Variants of a nanobody against an Acinetobacter HicA family toxin

The target was a type II toxin-antitoxin system HicA family toxin from Acinetobacter: MYYSKDKDINAYVKRLLKHKSFRIISGKKHDQLCIFEQRKLAIPSTPSKQRSYIEFKNTVKRILRELGVSNYEAIL

The starting binder was a nanobody, numbered sequentially along its chain: QVQLQESGGGLVQAGGSLRLSCAASGRISDFDLVGWYRQAPGKEREFVATITSEGLTGYADSVKGRFTISRDNAKNTVYLQMNSLKPEDTAVYYCAAIKFIDRGGSGHPTNSEDYWGQGTQVTVSS

Predicted complex (target, then binder):
């Protein structure tokens, strides 16, 4: 599945989707990552900046921390 | 067709404890997520806690450290242990089981099937 032109974002999303706590919600321009059925996060489909992957990953980490997810470091 | 039945609600004094149970008529392990939600009068339904088929758990900020979700696959039941209860925990508590629908072919995102219980009232008096 192809969620982003940024290969690092795409690989990260695919790794998250191995866990049953994540799924994709289809969008016309952006797919969204649904996290524990509680948060939705837009996946940058054509990010123009190198820092977009780091920002996206840090946002996912923050959401998992806010949800109090057990052992969220193992998800990454 | 899966049916969910909550039990264990009731009236309790602030600082007390309750354990909610959610028994399923089908296999609870067939679902990707099972969780607890609550709705107080005049408010929208809000997330409380969830447990994945893998055993990972998540909690709303308002209940972290006080509530614990767990599952017993042999009894086909999910539990919510509620400790240090506060009046603001007063609500109808719903169990929900969520199954992700298969993606078409290439992993395209799909919908989910959500199954809900009837709810159980929890009332915490001050």
């Amino acid at each position: 599945m192809y969620y982003s032109k940024d290969k690092d974002i795409n690989a990260y999303v695919k790794r998250l989707l191995k866990h049953k706590s994540f799924r994709i919600i289809s969008g016309k321009k952006h797919d969204q990552l649904c996290i524990f059925e509680q948060r939705k996060l837009a996946i940058p489909s054509t990010p123009s900046k190198q820092r977009s992957y780091i920002e996206f990953k840090n946002t996912v980490k923050r959401i998992l921390r806010e949800l109090g997810v057990s052992n969220y470091e193992a998800i990454l | 067709q899966v049916q969910l039945q909550e039990s264990g609600g009731g009236l309790v004094q602030a600082g007390g404890s309750l354990r909610l149970s959610c028994a399923a008529s089908g296999r609870i392990s067939d679902f990707d997520l099972v969780g607890w939600y609550r709705q107080a009068p005049g408010k929208e339904r809000e997330f409380v806690a969830t447990i994945t088929s893998e055993g990972l758990t998540g909690y709303a900020d308002s209940v972290k450290g006080r509530f614990t979700i767990s599952r017993d696959n042999a009894k086909n039941t999910v539990y919510l242990q509620m400790n240090s209860l506060k009046p603001e925990d007063t609500a109808v508590y719903y169990c929900a089981a969520i199954k992700f629908i298969d993606r078409g072919g290439s992993g395209h995102p799909t919908n989910s099937e959500d199954y809900w219980g009837q709810g159980t009232q929890v009332t915490v008096s001050s």

All complexes were modeled, and the binding outcomes drawn from them were predictions rather than measurements.

The first mutant, L56F+G58A+N111G, was predicted to form a tighter complex than the starting binder. In CDR2, Leu56 had rested against target Ile75, whereas the larger Phe56 also reached target Phe36 and Ala74. Ala58 added a methyl group against target Phe36, although binder Thr50 lost its contact there. Position 111 in CDR3 made no lasting contact in either form. The individual contributions were not separated, and this mutant became the parent sequence.

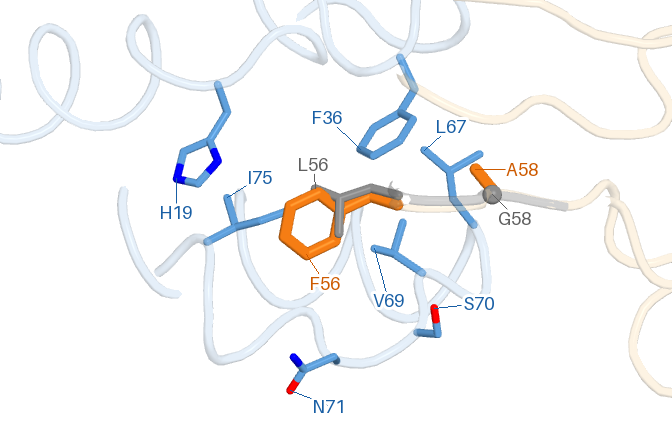
L56F and G58A near target Phe36 and Ile75, with old side chains gray, new ones orange and target residues blue. Each close-up shows one of several predicted models, with close polar atoms joined by dashes; a bond that most other predictions lack is treated as absent in the text.

When introduced into this parent sequence, F56I+F100Y+D102Y left predicted binding about the same. The smaller Ile56 still touched target Phe36 but no longer reached Ala74 or Ile75. In CDR3, Tyr100 exchanged contact with target Glu37 for a hydrogen bond to the target Lys20 backbone, while Tyr102 only grazed that lysine. Gains and losses may have balanced, and the mutant was not kept.

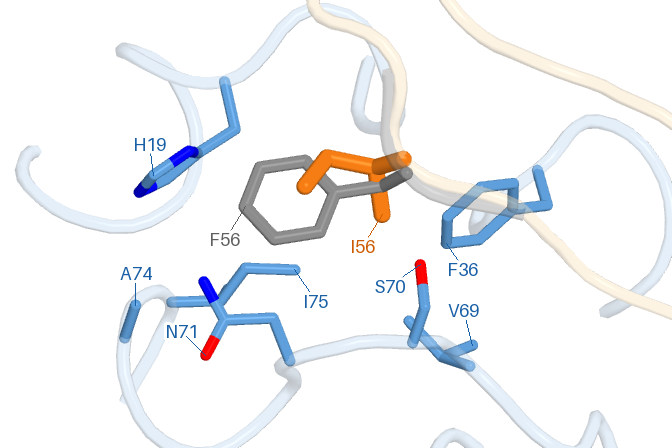
F56I near target Phe36, Ala74 and Ile75.

Y59R in CDR2 improved predicted binding and was carried forward. Both residues formed a backbone hydrogen bond with target Leu67, but arginine also bonded to the backbone of target Glu66, which binder Lys64 released. The long, hydrogen-donating side chain of arginine probably suited this stretch of target helix.

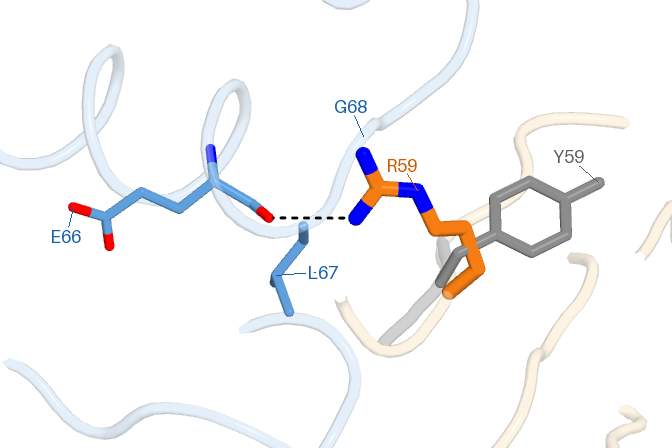
Y59R beside target Glu66, Leu67 and Gly68.

The computed effect of L33Q+D102Y was strongly favorable, and both mutations joined the parent sequence. In CDR1, Leu33 had lain against target Phe36 and Glu37. Gln33 kept the Phe36 contact and hydrogen-bonded to the target Lys20 backbone, which a leucine side chain cannot do. Binder Tyr102 also bonded to that lysine, whereas Asp102 had made no lasting contact. Either bond could have contributed.

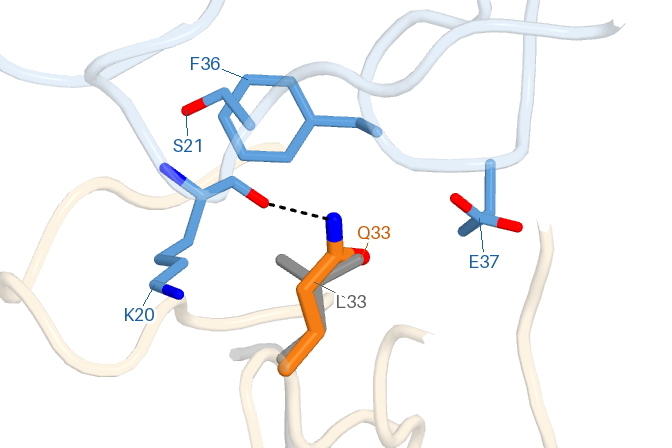
L33Q among target Lys20, Ser21, Phe36 and Glu37.

The complex bearing Q33F+R59M was predicted to be far looser than that of the parent sequence, which was retained. Phe33 lay against target Ser21, Phe36 and Glu37 without bonding to Lys20. Met59 kept the backbone bond to target Leu67 but lost the bond to Glu66. Both mutations removed side-chain hydrogen donors, a plausible cause of the decline.

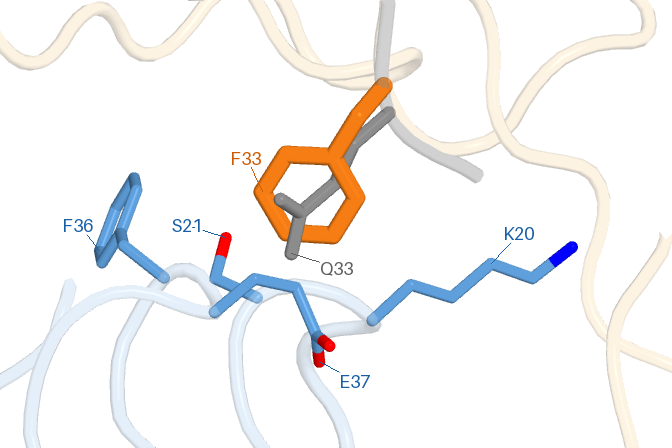
Q33F near target Lys20, Ser21, Phe36 and Glu37.

I98L in CDR3 had essentially no effect on modeled binding and was not kept. Both isomers rested against target Glu37, suggesting that the branching of this side chain mattered little.

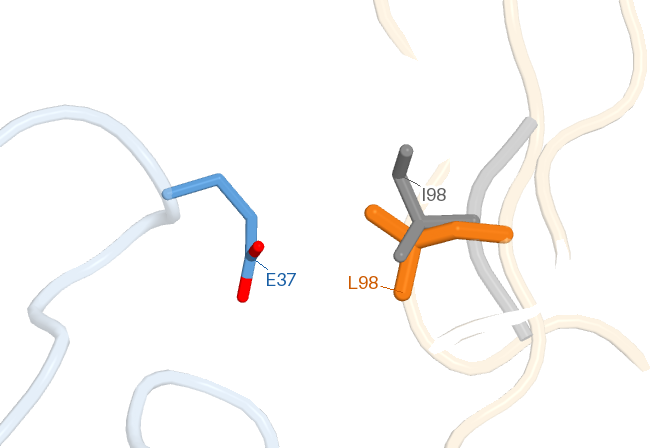
I98L beside target Glu37.

The predicted effect of E54R+F56M+Y102H was unfavorable, and the mutant was set aside. In CDR2, Glu54 had touched target His19 and bonded to the Lys20 backbone, but Arg54 only brushed the lysine, perhaps repelled by its like charge. Met56 retained only target Ile75, and His102 lost the bond that tyrosine had made to target Lys20.

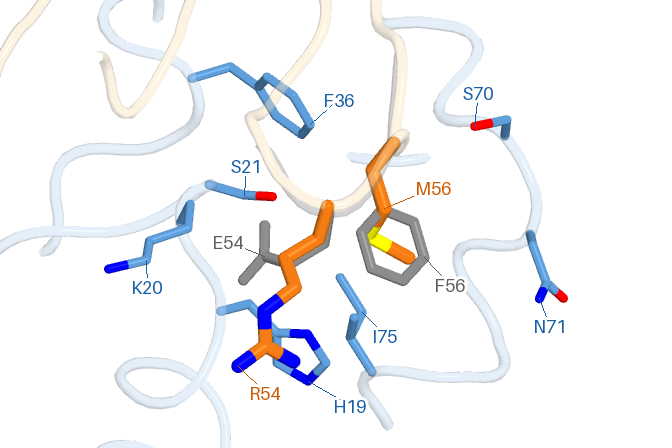
F56M and E54R near target His19, Lys20 and Ile75.

With Q33L+F56L+F100Y, the complex was expected to be far looser, so the parent sequence stood. Leu33 gave up the bond to the target Lys20 backbone, Leu56 touched only target Phe36 and Ile75, and the neighboring binder Thr57 lost its backbone bonds to target Ser70. New hydrogen bonds from Tyr100 to target Lys20 and Glu37 apparently did not compensate.

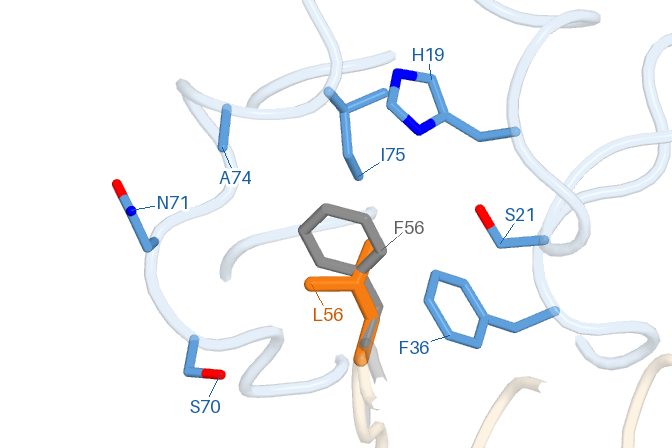
F56L near target His19, Phe36 and Ile75.

Introducing F100W+G107Y into CDR3 greatly impaired predicted binding, and neither mutation was kept. Phe100 had lain across target Lys20, Phe22 and Arg23, whereas Trp100 met Arg23 and Glu37. Tyr107 gained contact with target Lys20, but binder Gln33 lost its hold on that residue and on Phe36. The added bulk may have disturbed the arrangement around the lysine.

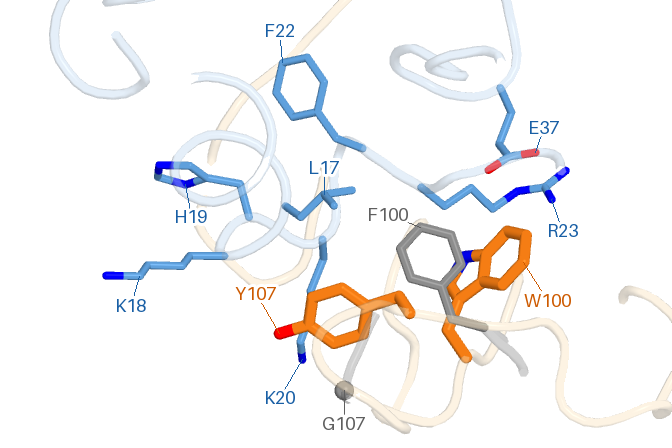
F100W and G107Y near target Lys20, Phe22, Arg23 and Glu37.

T52I in CDR2 was computed to be strongly unfavorable and was dropped. Isoleucine touched target Lys20, Ser21 and Phe36 just as threonine had, so the contacts did not explain the result. The site may have needed a smaller or more polar side chain.

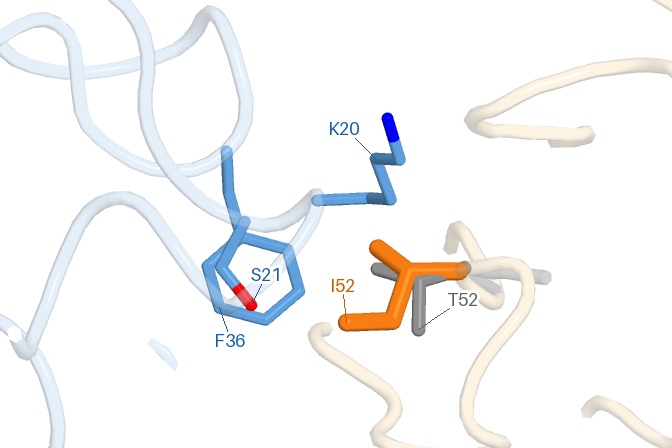
T52I among target Lys20, Ser21 and Phe36.

The G111Q complex was predicted to be about as tight as that of the parent sequence, which was retained. Like glycine, Gln111 only skimmed target Arg23, and a new hydrogen bond from binder Ser112 to target Glu37 brought no evident benefit.

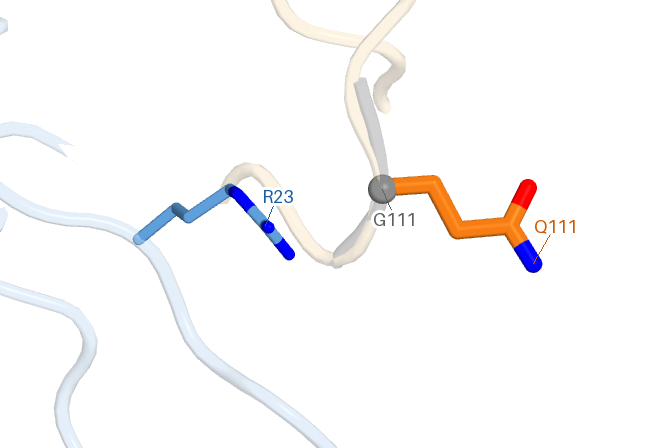
G111Q beside target Arg23.

Q33D sharply weakened modeled binding and was not carried forward. The shorter aspartate lost the bond to the target Lys20 backbone and scarcely reached Phe36, while binder Thr50 and Thr52 also lost contacts. A carboxylate cannot donate a hydrogen bond as an amide does, and its charge may have been unwelcome beside target Glu37.

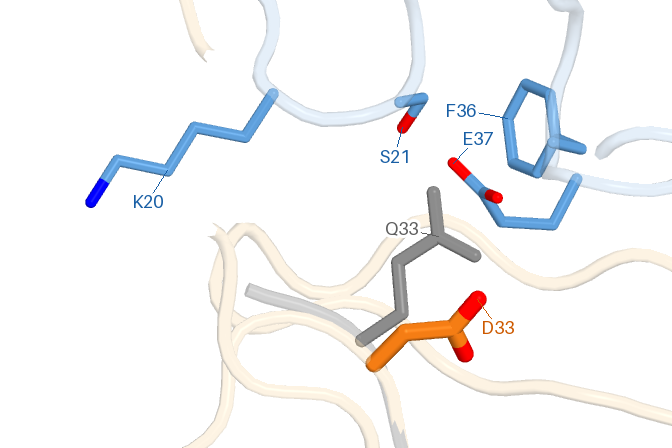
Q33D near target Lys20, Phe36 and Glu37.

F56G was approximately neutral for predicted binding and was not kept. Phe56 had covered target His19, Asn71, Ala74 and Ile75, whereas glycine made only glancing contacts. The ring therefore seemed dispensable in this parent sequence, despite the surface it touched.

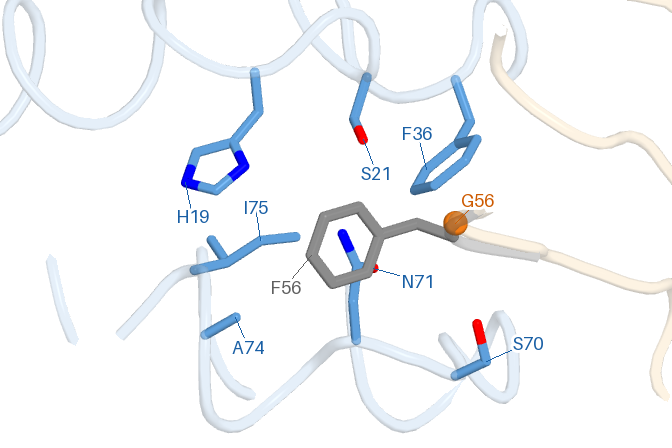
F56G near target His19, Asn71, Ala74 and Ile75.

The complex bearing Q33Y was predicted to be much looser, and glutamine stayed in place. Tyr33 hydrogen-bonded to the backbone of target Ser21 instead of Lys20 and lay against Phe36 and Glu37. As with Phe33 and Asp33, binder Thr50 and Thr52 lost contacts. A hydrogen donor alone appeared insufficient without the shape and flexibility of glutamine.

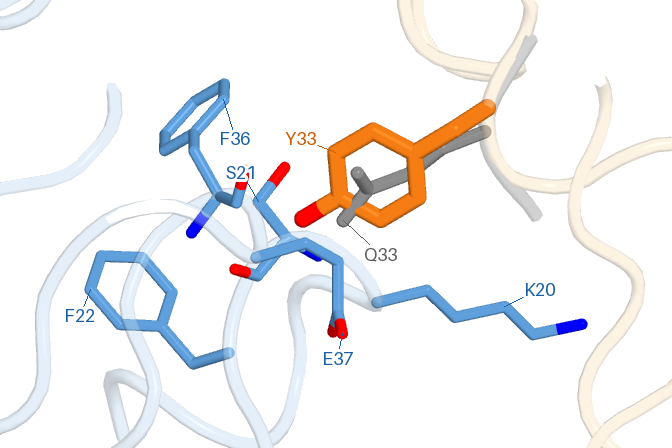
Q33Y among target Lys20, Ser21, Phe36 and Glu37.

H108I in CDR3 made little difference to computed binding and was not adopted. Isoleucine kept the contact with target Met1 and gained Ile24, but lost Leu17 and the hydrogen bond to Tyr3. That bond was probably either minor or offset by the new nonpolar contact.

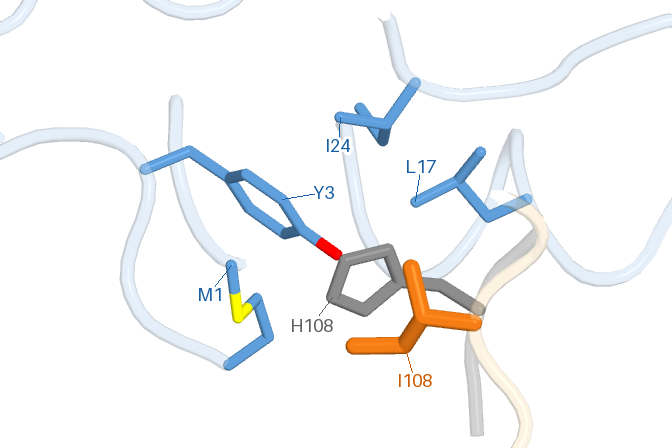
H108I near target Met1, Tyr3, Leu17 and Ile24.

The predicted effect of F56Y+T57S was roughly neutral, leaving the parent sequence unchanged. Tyr56 still touched target His19 and Ile75, while Ser57 lost the hydrogen bonds that threonine had made to target Ser70. This part of CDR2 appeared to tolerate a looser fit.

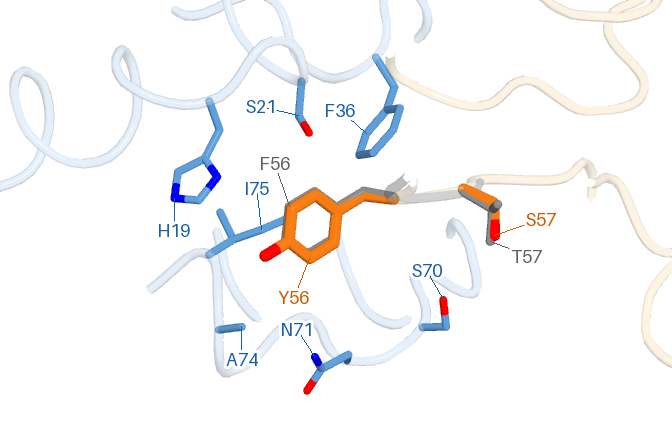
F56Y and T57S near target His19, Ser70 and Ile75.

D32T+T57N+P109L was expected to give a far looser complex and was not kept. In CDR1, Thr32 still touched target Lys20 but lacked the salt bridge of aspartate, and binder Tyr102 lost its bond to the same lysine. Asn57 lost the bonds to target Ser70, and Leu109 in CDR3 lost the backbone bond to target Ile24. Since the Ser70 bonds had seemed dispensable in the preceding mutant, the other losses were likelier causes, though none was isolated.

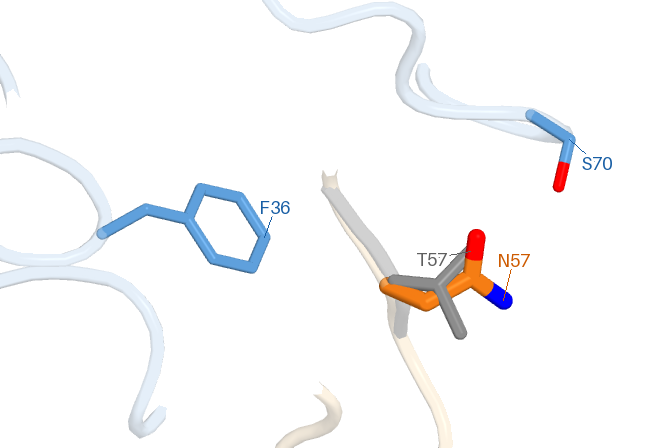
T57N near target Phe36 and Ser70.

The best design carried L33Q+L56F+G58A+Y59R+D102Y+N111G. Its interface was modeled with confidence, and it was predicted to bind far better than the starting binder. Its sequence was: QVQLQESGGGLVQAGGSLRLSCAASGRISDFDQVGWYRQAPGKEREFVATITSEGFTARADSVKGRFTISRDNAKNTVYLQMNSLKPEDTAVYYCAAIKFIYRGGSGHPTGSEDYWGQGTQVTVSS

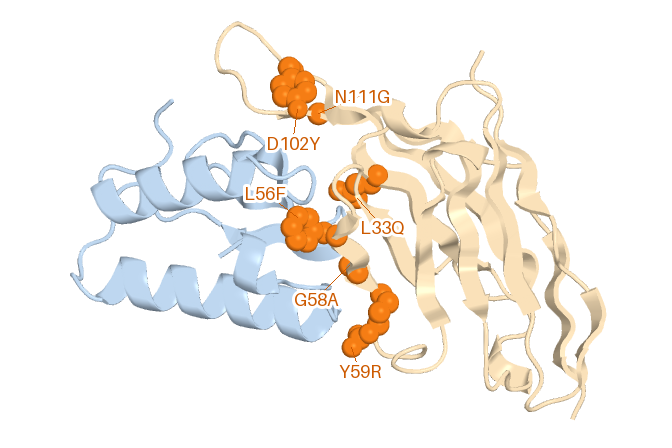
The final complex, with the target pale blue, the binder pale orange and side chains differing from the start as orange spheres.

Overall, the predictions favored a binder that surrounded target Lys20 with polar partners while covering target Phe36. The clearest preferences were for glutamine at binder position 33, bonded to the lysine backbone, for threonine over isoleucine at 52, and for arginine at 59, reaching the target Glu66 backbone. Combined mutations gave less direct support to acidic residues at 32 and 54, tyrosine at 102 and phenylalanine at 100 around the same lysine, alanine at 58 against target Phe36, and proline at 109 along the target strand at Ile24.

Binder positions 56, 98, 108 and 111 tolerated substitution, as did 57 with serine. The changes that the predictions disfavored were aromatic, aliphatic or acidic replacements of binder Gln33, added nonpolar bulk at 52, and combinations that crowded target Lys20 or removed its polar partners.